Engineer: The target is a YCII-related domain-containing protein: MKYLALIYAAPGAGPDYGTPEFGPYMDGYRKATETYQRDGVMLAGEALQDTATATTVRVRNGKTETMDGPFAETKEQLGGFYMFECANLDDAIKYAAMIPTAEHGSVEVRPIMEIE

The starting nanobody, numbered sequentially along its chain, is: EVQLVESGGRLVRTGGSLRLSCAASGRTSSVKFSGWFRQAPGKEREVVALINVADGSTWHADFVKGRFTISRDNAKNTVYLQMNSLKPEDTAVYYCAALASPDGIFYDFYWGQGTQVTVSS

A model of the two together, with the target as the first chain:
Amino acid sequence: MKYLALIYAAPGAGPDYGTPEFGPYMDGYRKATETYQRDGVMLAGEALQDTATATTVRVRNGKTETMDGPFAETKEQLGGFYMFECANLDDAIKYAAMIPTAEHGSVEVRPIMEIE
Amino acid sequence: EVQLVESGGRLVRTGGSLRLSCAASGRTSSVKFSGWFRQAPGKEREVVALINVADGSTWHADFVKGRFTISRDNAKNTVYLQMNSLKPEDTAVYYCAALASPDGIFYDFYWGQGTQVTVSS
Repeated sequence: MKYLALIYAAPGAGPDYGTPEFGPYMDGYRKATETYQRDGVMLAGEALQDTATATTVRVRNGKTETMDGPFAETKEQLGGFYMFECANLDDAIKYAAMIPTAEHGSVEVRPIMEIE
Repeated sequence: EVQLVESGGRLVRTGGSLRLSCAASGRTSSVKFSGWFRQAPGKEREVVALINVADGSTWHADFVKGRFTISRDNAKNTVYLQMNSLKPEDTAVYYCAALASPDGIFYDFYWGQGTQVTVSS
């Protein structure tokens, strides 16, 4: 089954690069991505540009409207995603929990609708 | 994609010095950190040093503090690791890494092929 893992945090909320925690934090990303590759579970993953570059589009009464910025203005912002293919939700949660951002932000795991 | 090419790994004696280089090419505009990791035989890959591409600030692991120095040549898009006072336990394959993240929320890793450093007794 396919799962989307949406990664949210406050910008810059991870450990500062001048602290002892920074190296191990980045090593956590290395460990996660190597595990995904070894287990063959990562179909895709991309970092997004910050929300200042976002544009929100909607159509009302046949008219296209655009607004600068993300749809929701929140403390924790979407910064990137992984797409996992694994056996079940419990496996997807296990892989998502490996993402270092999960320790200070949030990872939303959502099953992708399968279409024949 | 970002391509990374390491060079400079060789055999050196205990107490010697060595300088590693890593040239980056391709889509480098989203790279926020560059750095060095190492993997000794039978051990996991571990972070050695990182440098912020934008402001040049650095981070070094405690086990290399005072002995290794990371630096960057912005014009050449090249990262260096100056290794002094080498010990046999520094023997490892050294990997260059590029960490892409525009906003610091999520990081993608790109790796070089590795360069072997061997420190003899």

Analyst: All structures and binding effects here are predicted by computation rather than measured in a laboratory.

Engineer: The first trial changes the binder's CDR3: D to F at position 103 and F to Y at position 109. D103 touches target D50, and F109 touches target M26 and Y29. What happens?

Analyst: The pair is predicted to be tolerated, with no gain, so the starting design stays. The pose shifts: F103 meets target P11, while Y109 hydrogen-bonds to the target's M26 backbone and rests against its Y29 and R30.

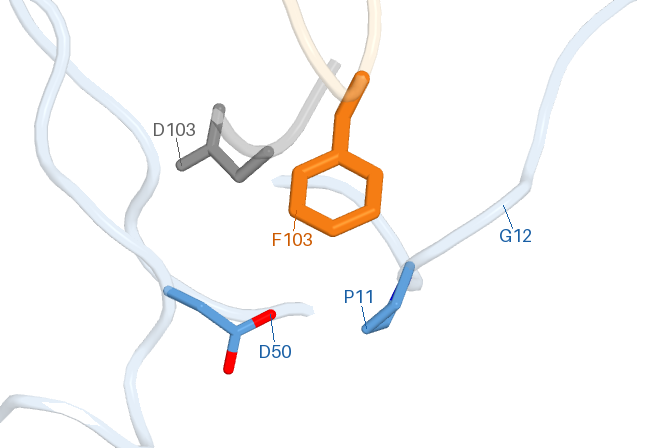
D to F at position 103 with target P11, G12 and D50, showing the old side chain in gray, the new in orange and the target in blue. These views use one predicted model apiece and draw its polar contacts as dashes; the discussion ignores those that don't recur across predictions.

Engineer: What about F to L at position 33 with L to I at position 50? The originals touch target Y17 and F22, respectively.

Analyst: The prediction is neutral, and neither is kept. L33 has no steady contact, but I50 reaches both target rings, which may compensate.

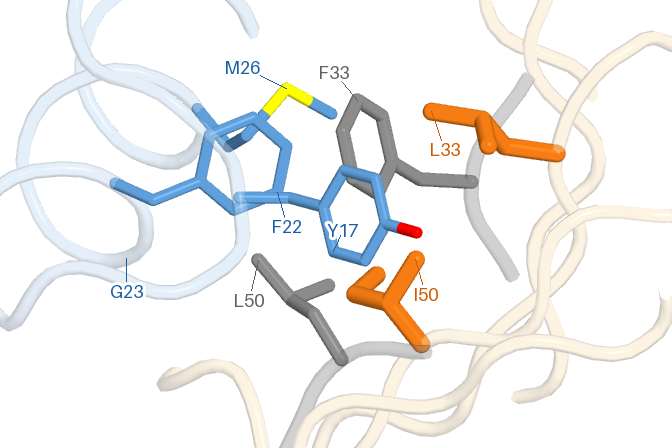
L to I at position 50 and F to L at position 33, with target Y17 and F22.

Engineer: Binder W59 lies against target G23 and hydrogen-bonds to the target's T19 backbone. How does W to Q at position 59 fare?

Analyst: It is tolerated but not adopted. Q59 only grazes target Y17 and G18, so the tryptophan's contacts seem dispensable in this design.

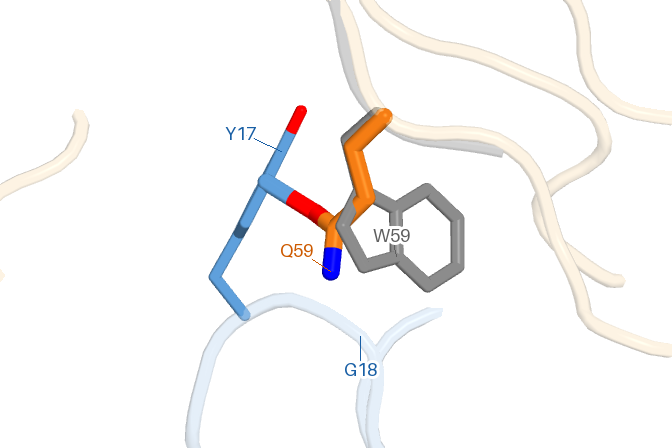
W to Q at position 59, with target Y17 and G18.

Engineer: And P to W at position 102, where proline touches target Q49?

Analyst: Essentially no change is predicted, so proline stays. Tryptophan meets the same residue, and its bulk apparently adds little.

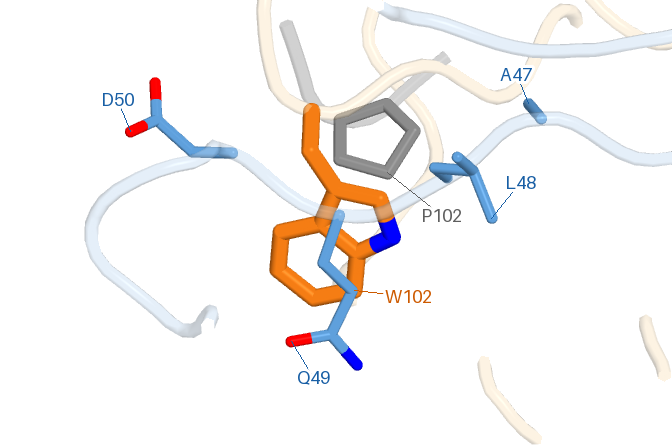
P to W at position 102, with target A47 through D50.

Engineer: Binder D55 has no steady target contact. What does D to G at position 55 do?

Analyst: It comes out neutral and is dropped. Glycine makes no steady contact either, which probably explains this.

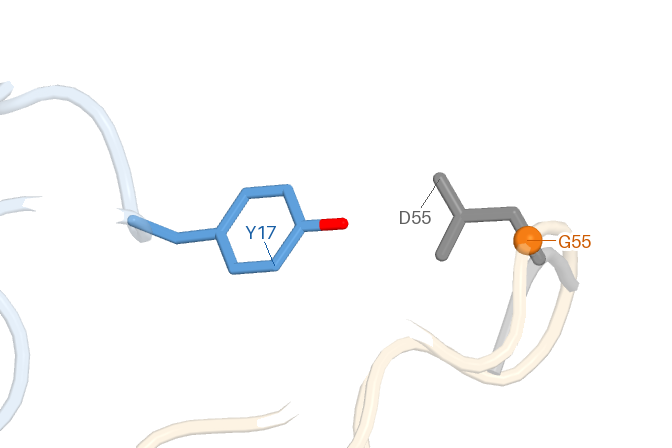
D to G at position 55, with target Y17.

Engineer: Next is F to I at position 106. Phenylalanine sits among target I7, Y29, E46, A47, G79, G80 and Y82.

Analyst: This mutation is predicted to be advantageous and gives the best design so far. I106 nestles against target I7, A47 and Y82, and binder D108 no longer sits close to the like-charged target E46. A compact, branched side chain may fit this largely hydrophobic pocket better than a ring.

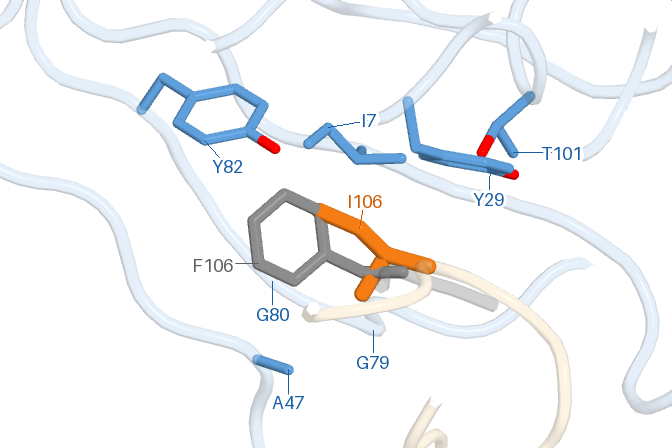
F to I at position 106, with target I7, A47 and Y82.

Engineer: Building on that, what of L to A at position 50 with Y to M at position 107? Leucine touches target F22 and M26, and tyrosine target M26 and Y29.

Analyst: Together they are tolerated, though not kept. A50 still touches target F22, and M107 lies against target Y25 and Y29. Both remain nonpolar, perhaps preserving enough packing.

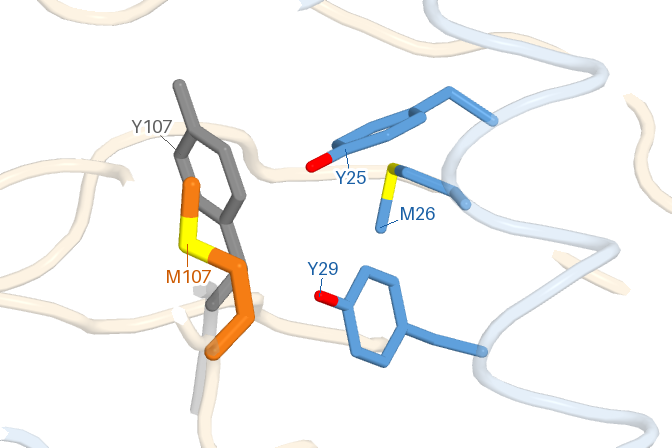
Y to M at position 107, with target Y25, M26 and Y29.

Engineer: Consider S to L at position 57 with I to H at position 105. Serine touches target Y17, while isoleucine contacts target A9, Q77 and G79 and makes a backbone hydrogen bond to target T101.

Analyst: The pair is predicted to be damaging and is discarded. L57 still meets target Y17, but H105 has no steady contact. Losing that hydrophobic anchor is a likely cause, though neither mutation is isolated.

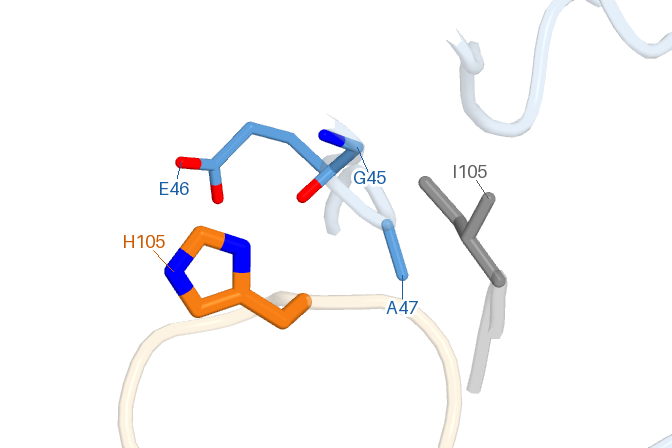
I to H at position 105, with target G45, E46 and A47.

Engineer: How about I to Y at position 106, replacing the isoleucine against target I7, A47 and Y82?

Analyst: The predicted effect is damaging, so I106 stays. Tyrosine reaches more of the pocket and hydrogen-bonds to target Y82, but binder D108 again sits near target E46. As with phenylalanine, the ring may hold the loop less favorably despite its added contacts.

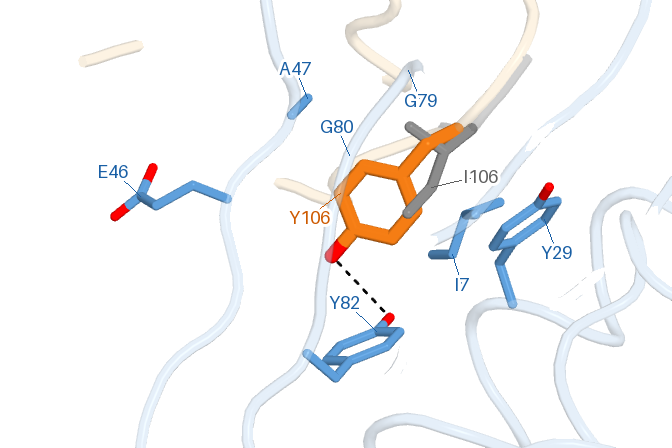
I to Y at position 106, with target I7, Y29, E46 and Y82.

Engineer: What follows from Y to S at position 107, where the ring rests on target M26 and Y29?

Analyst: It is predicted to be damaging and is not kept. Serine makes no steady contact, and binder P102 and I105 lose contacts too. A large side chain here probably steadies the loop.

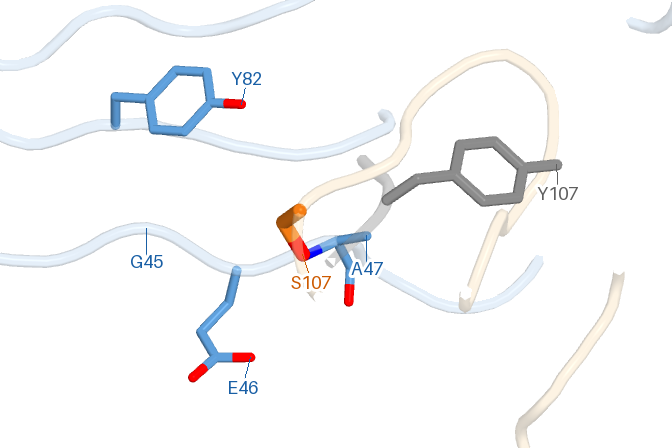
Y to S at position 107, with target G45, E46, A47 and Y82.

Engineer: And Y to P at position 107 with D to K at position 108? Tyrosine has those same contacts, and aspartate just brushes target A47.

Analyst: This pair also comes out damaging and is dropped. Neither new residue holds on to the target. Lost tyrosine packing could suffice to explain it, but lysine's share is unknown.

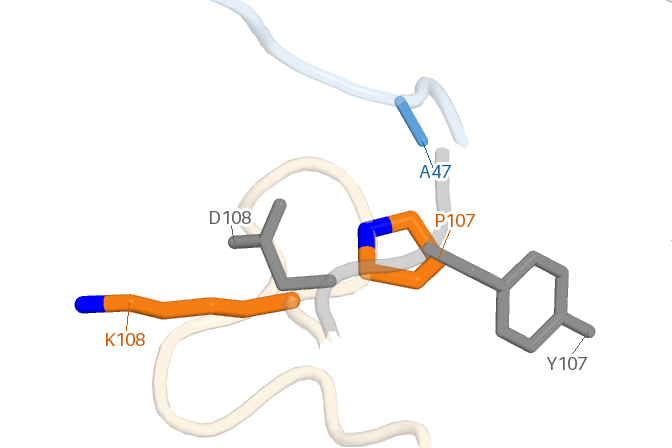
Y to P at position 107 and D to K at position 108, with target A47.

Engineer: The next trial pairs F to G at position 33 with D to L at position 108. Phenylalanine now touches target Y17, F22 and M26, while aspartate grazes target A47.

Analyst: The pair is predicted to be strongly advantageous, and both join I106 in the best design so far. G33 hardly reaches target Y17, while L108 settles against target G45, E46, A47 and Y82. Replacing a negative charge with hydrophobic packing beside a glutamate plausibly helps, though glycine may contribute by making room.

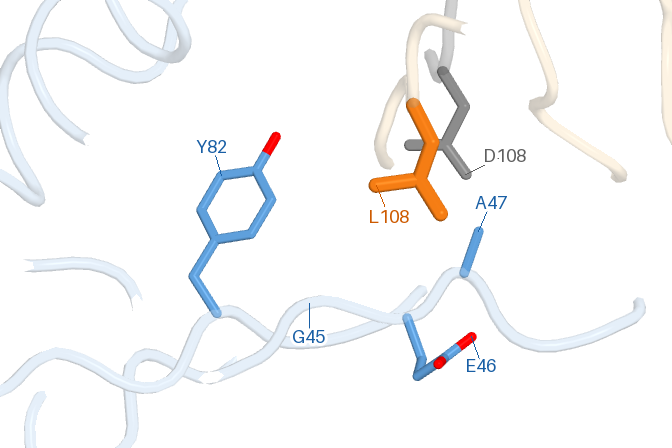
D to L at position 108, with target G45, E46, A47 and Y82.

Engineer: From there, what about S to Y at position 57? Serine now only skims target Y17.

Analyst: The prediction is strongly damaging, so serine stays. Y57 meets target G18, while binder E44 loses its salt bridge to target R30 and binder L50 loses target Y17. The bulky ring may disturb how the nanobody sits.

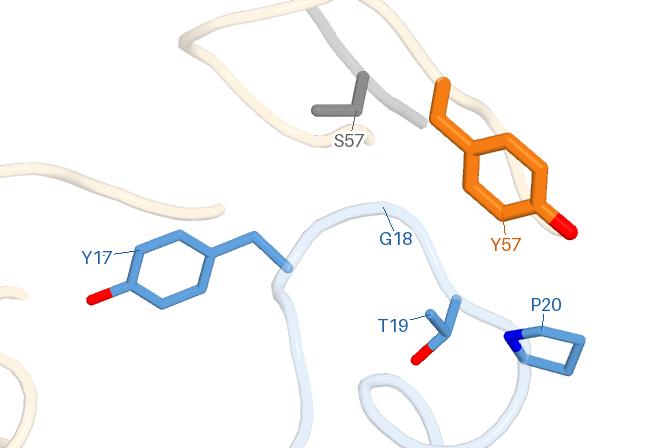
S to Y at position 57, with target Y17 through P20.

Engineer: Binder L50 lies against target Y17, F22 and M26. What does L to N at position 50 do?

Analyst: It is predicted to be severely damaging and is rejected. Of those partners, asparagine keeps only F22. Isoleucine and alanine are tolerated in earlier pairs, so polarity seems a likelier problem than size, although those designs lack G33.

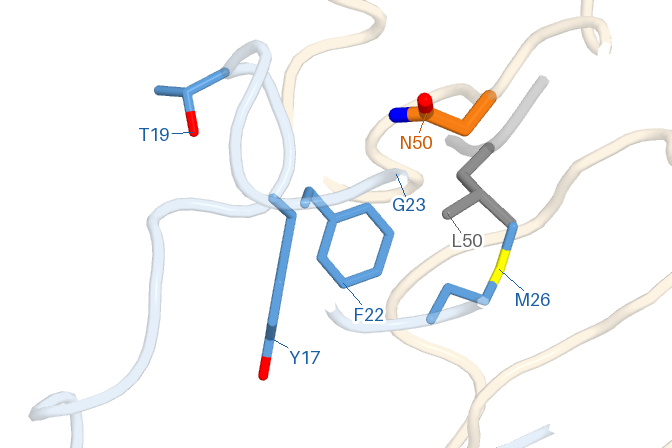
L to N at position 50, with target Y17, F22 and M26.

Engineer: How do G to Y at position 33 and L to F at position 99 fare? Glycine brushes target Y17, and leucine touches target M26.

Analyst: They come out strongly damaging, and neither is retained. Y33 meets target Y17 and F22, and F99 keeps target M26, but binder L50, Y107 and L108 each lose some packing. Either ring, or both, may crowd the interface.

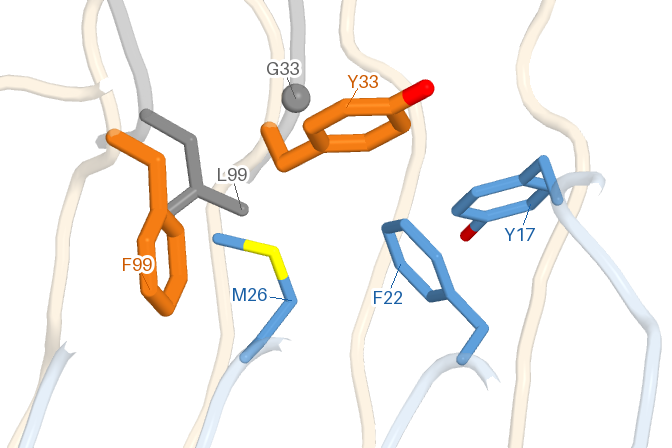
G to Y at position 33 and L to F at position 99, with target Y17, F22 and M26.

Engineer: And Y to E at position 107? Tyrosine now contacts target Y25, M26 and Y29, with a backbone hydrogen bond to target Y82.

Analyst: A damaging effect is predicted, so tyrosine remains. Glutamate keeps all those contacts except Y25, but its charge probably suits this hydrophobic surface poorly.

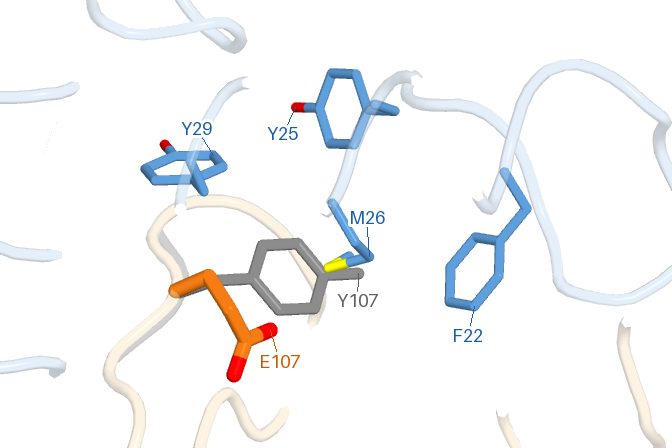
Y to E at position 107, with target F22, Y25, M26 and Y29.

Engineer: In CDR1, what about S to R at position 30 with K to S at position 32? Serine has no steady contact, and lysine grazes target Y17.

Analyst: The pair is predicted to be advantageous, and both enter the best design so far. Binder R30 forms a salt bridge with target E46, while S32 only brushes target Y17. The charge pairing is the likelier reason, though the two mutations are not separated.

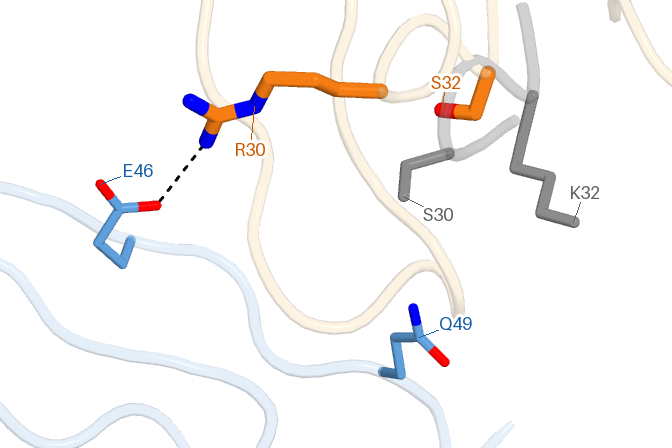
S to R at position 30 and K to S at position 32, with target E46 and Q49.

Engineer: What happens with L to S at position 108, where leucine covers target G45, E46, A47 and Y82?

Analyst: It is predicted to be damaging, so leucine stays. Serine scarcely reaches target A47, and binder R30 loses its salt bridge. This suggests that leucine's packing matters beyond simply removing aspartate's charge.

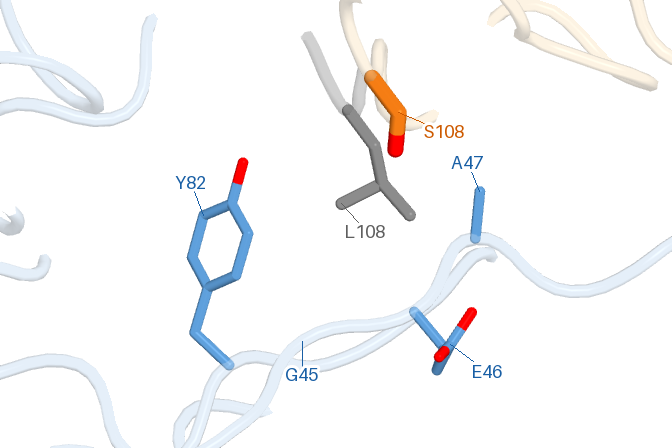
L to S at position 108, with target G45, E46, A47 and Y82.

Engineer: Which design is best overall?

Analyst: The one carrying binder R30, S32, G33, I106 and L108. It is predicted to be far better than the start, with a confidently modelled interface: EVQLVESGGRLVRTGGSLRLSCAASGRTSRVSGSGWFRQAPGKEREVVALINVADGSTWHADFVKGRFTISRDNAKNTVYLQMNSLKPEDTAVYYCAALASPDGIIYLFYWGQGTQVTVSS

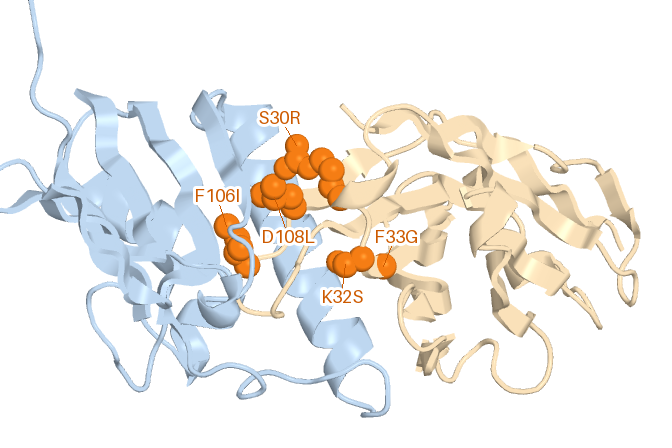
The final complex, with the target pale blue, the binder pale orange and side chains that differ from the start as orange spheres.

Engineer: What does this target want from a binder?

Analyst: The predictions favor a hydrophobic CDR3 stretch. That means isoleucine at 105 against target I7 and A9, a compact branched residue at 106 against target A47 and Y82, a large uncharged one at 107 over target M26 and Y29, and leucine at 108 beside target G45 and E46.

Around it, they favor a nonpolar residue at binder position 50 against target F22 and a small one at 57. Glycine at 33 and arginine at 30 are favored too, though only as parts of pairs. In the model, binder framework residues E44 and R45 add salt bridges to target R30 and E34.

The predictions disfavor aromatic rings at 106, serine at 107 or 108, glutamate at 107, asparagine at 50 and tyrosine at 57. Paired mutations also caution against histidine at 105 and against adding rings at 33 and 99 together.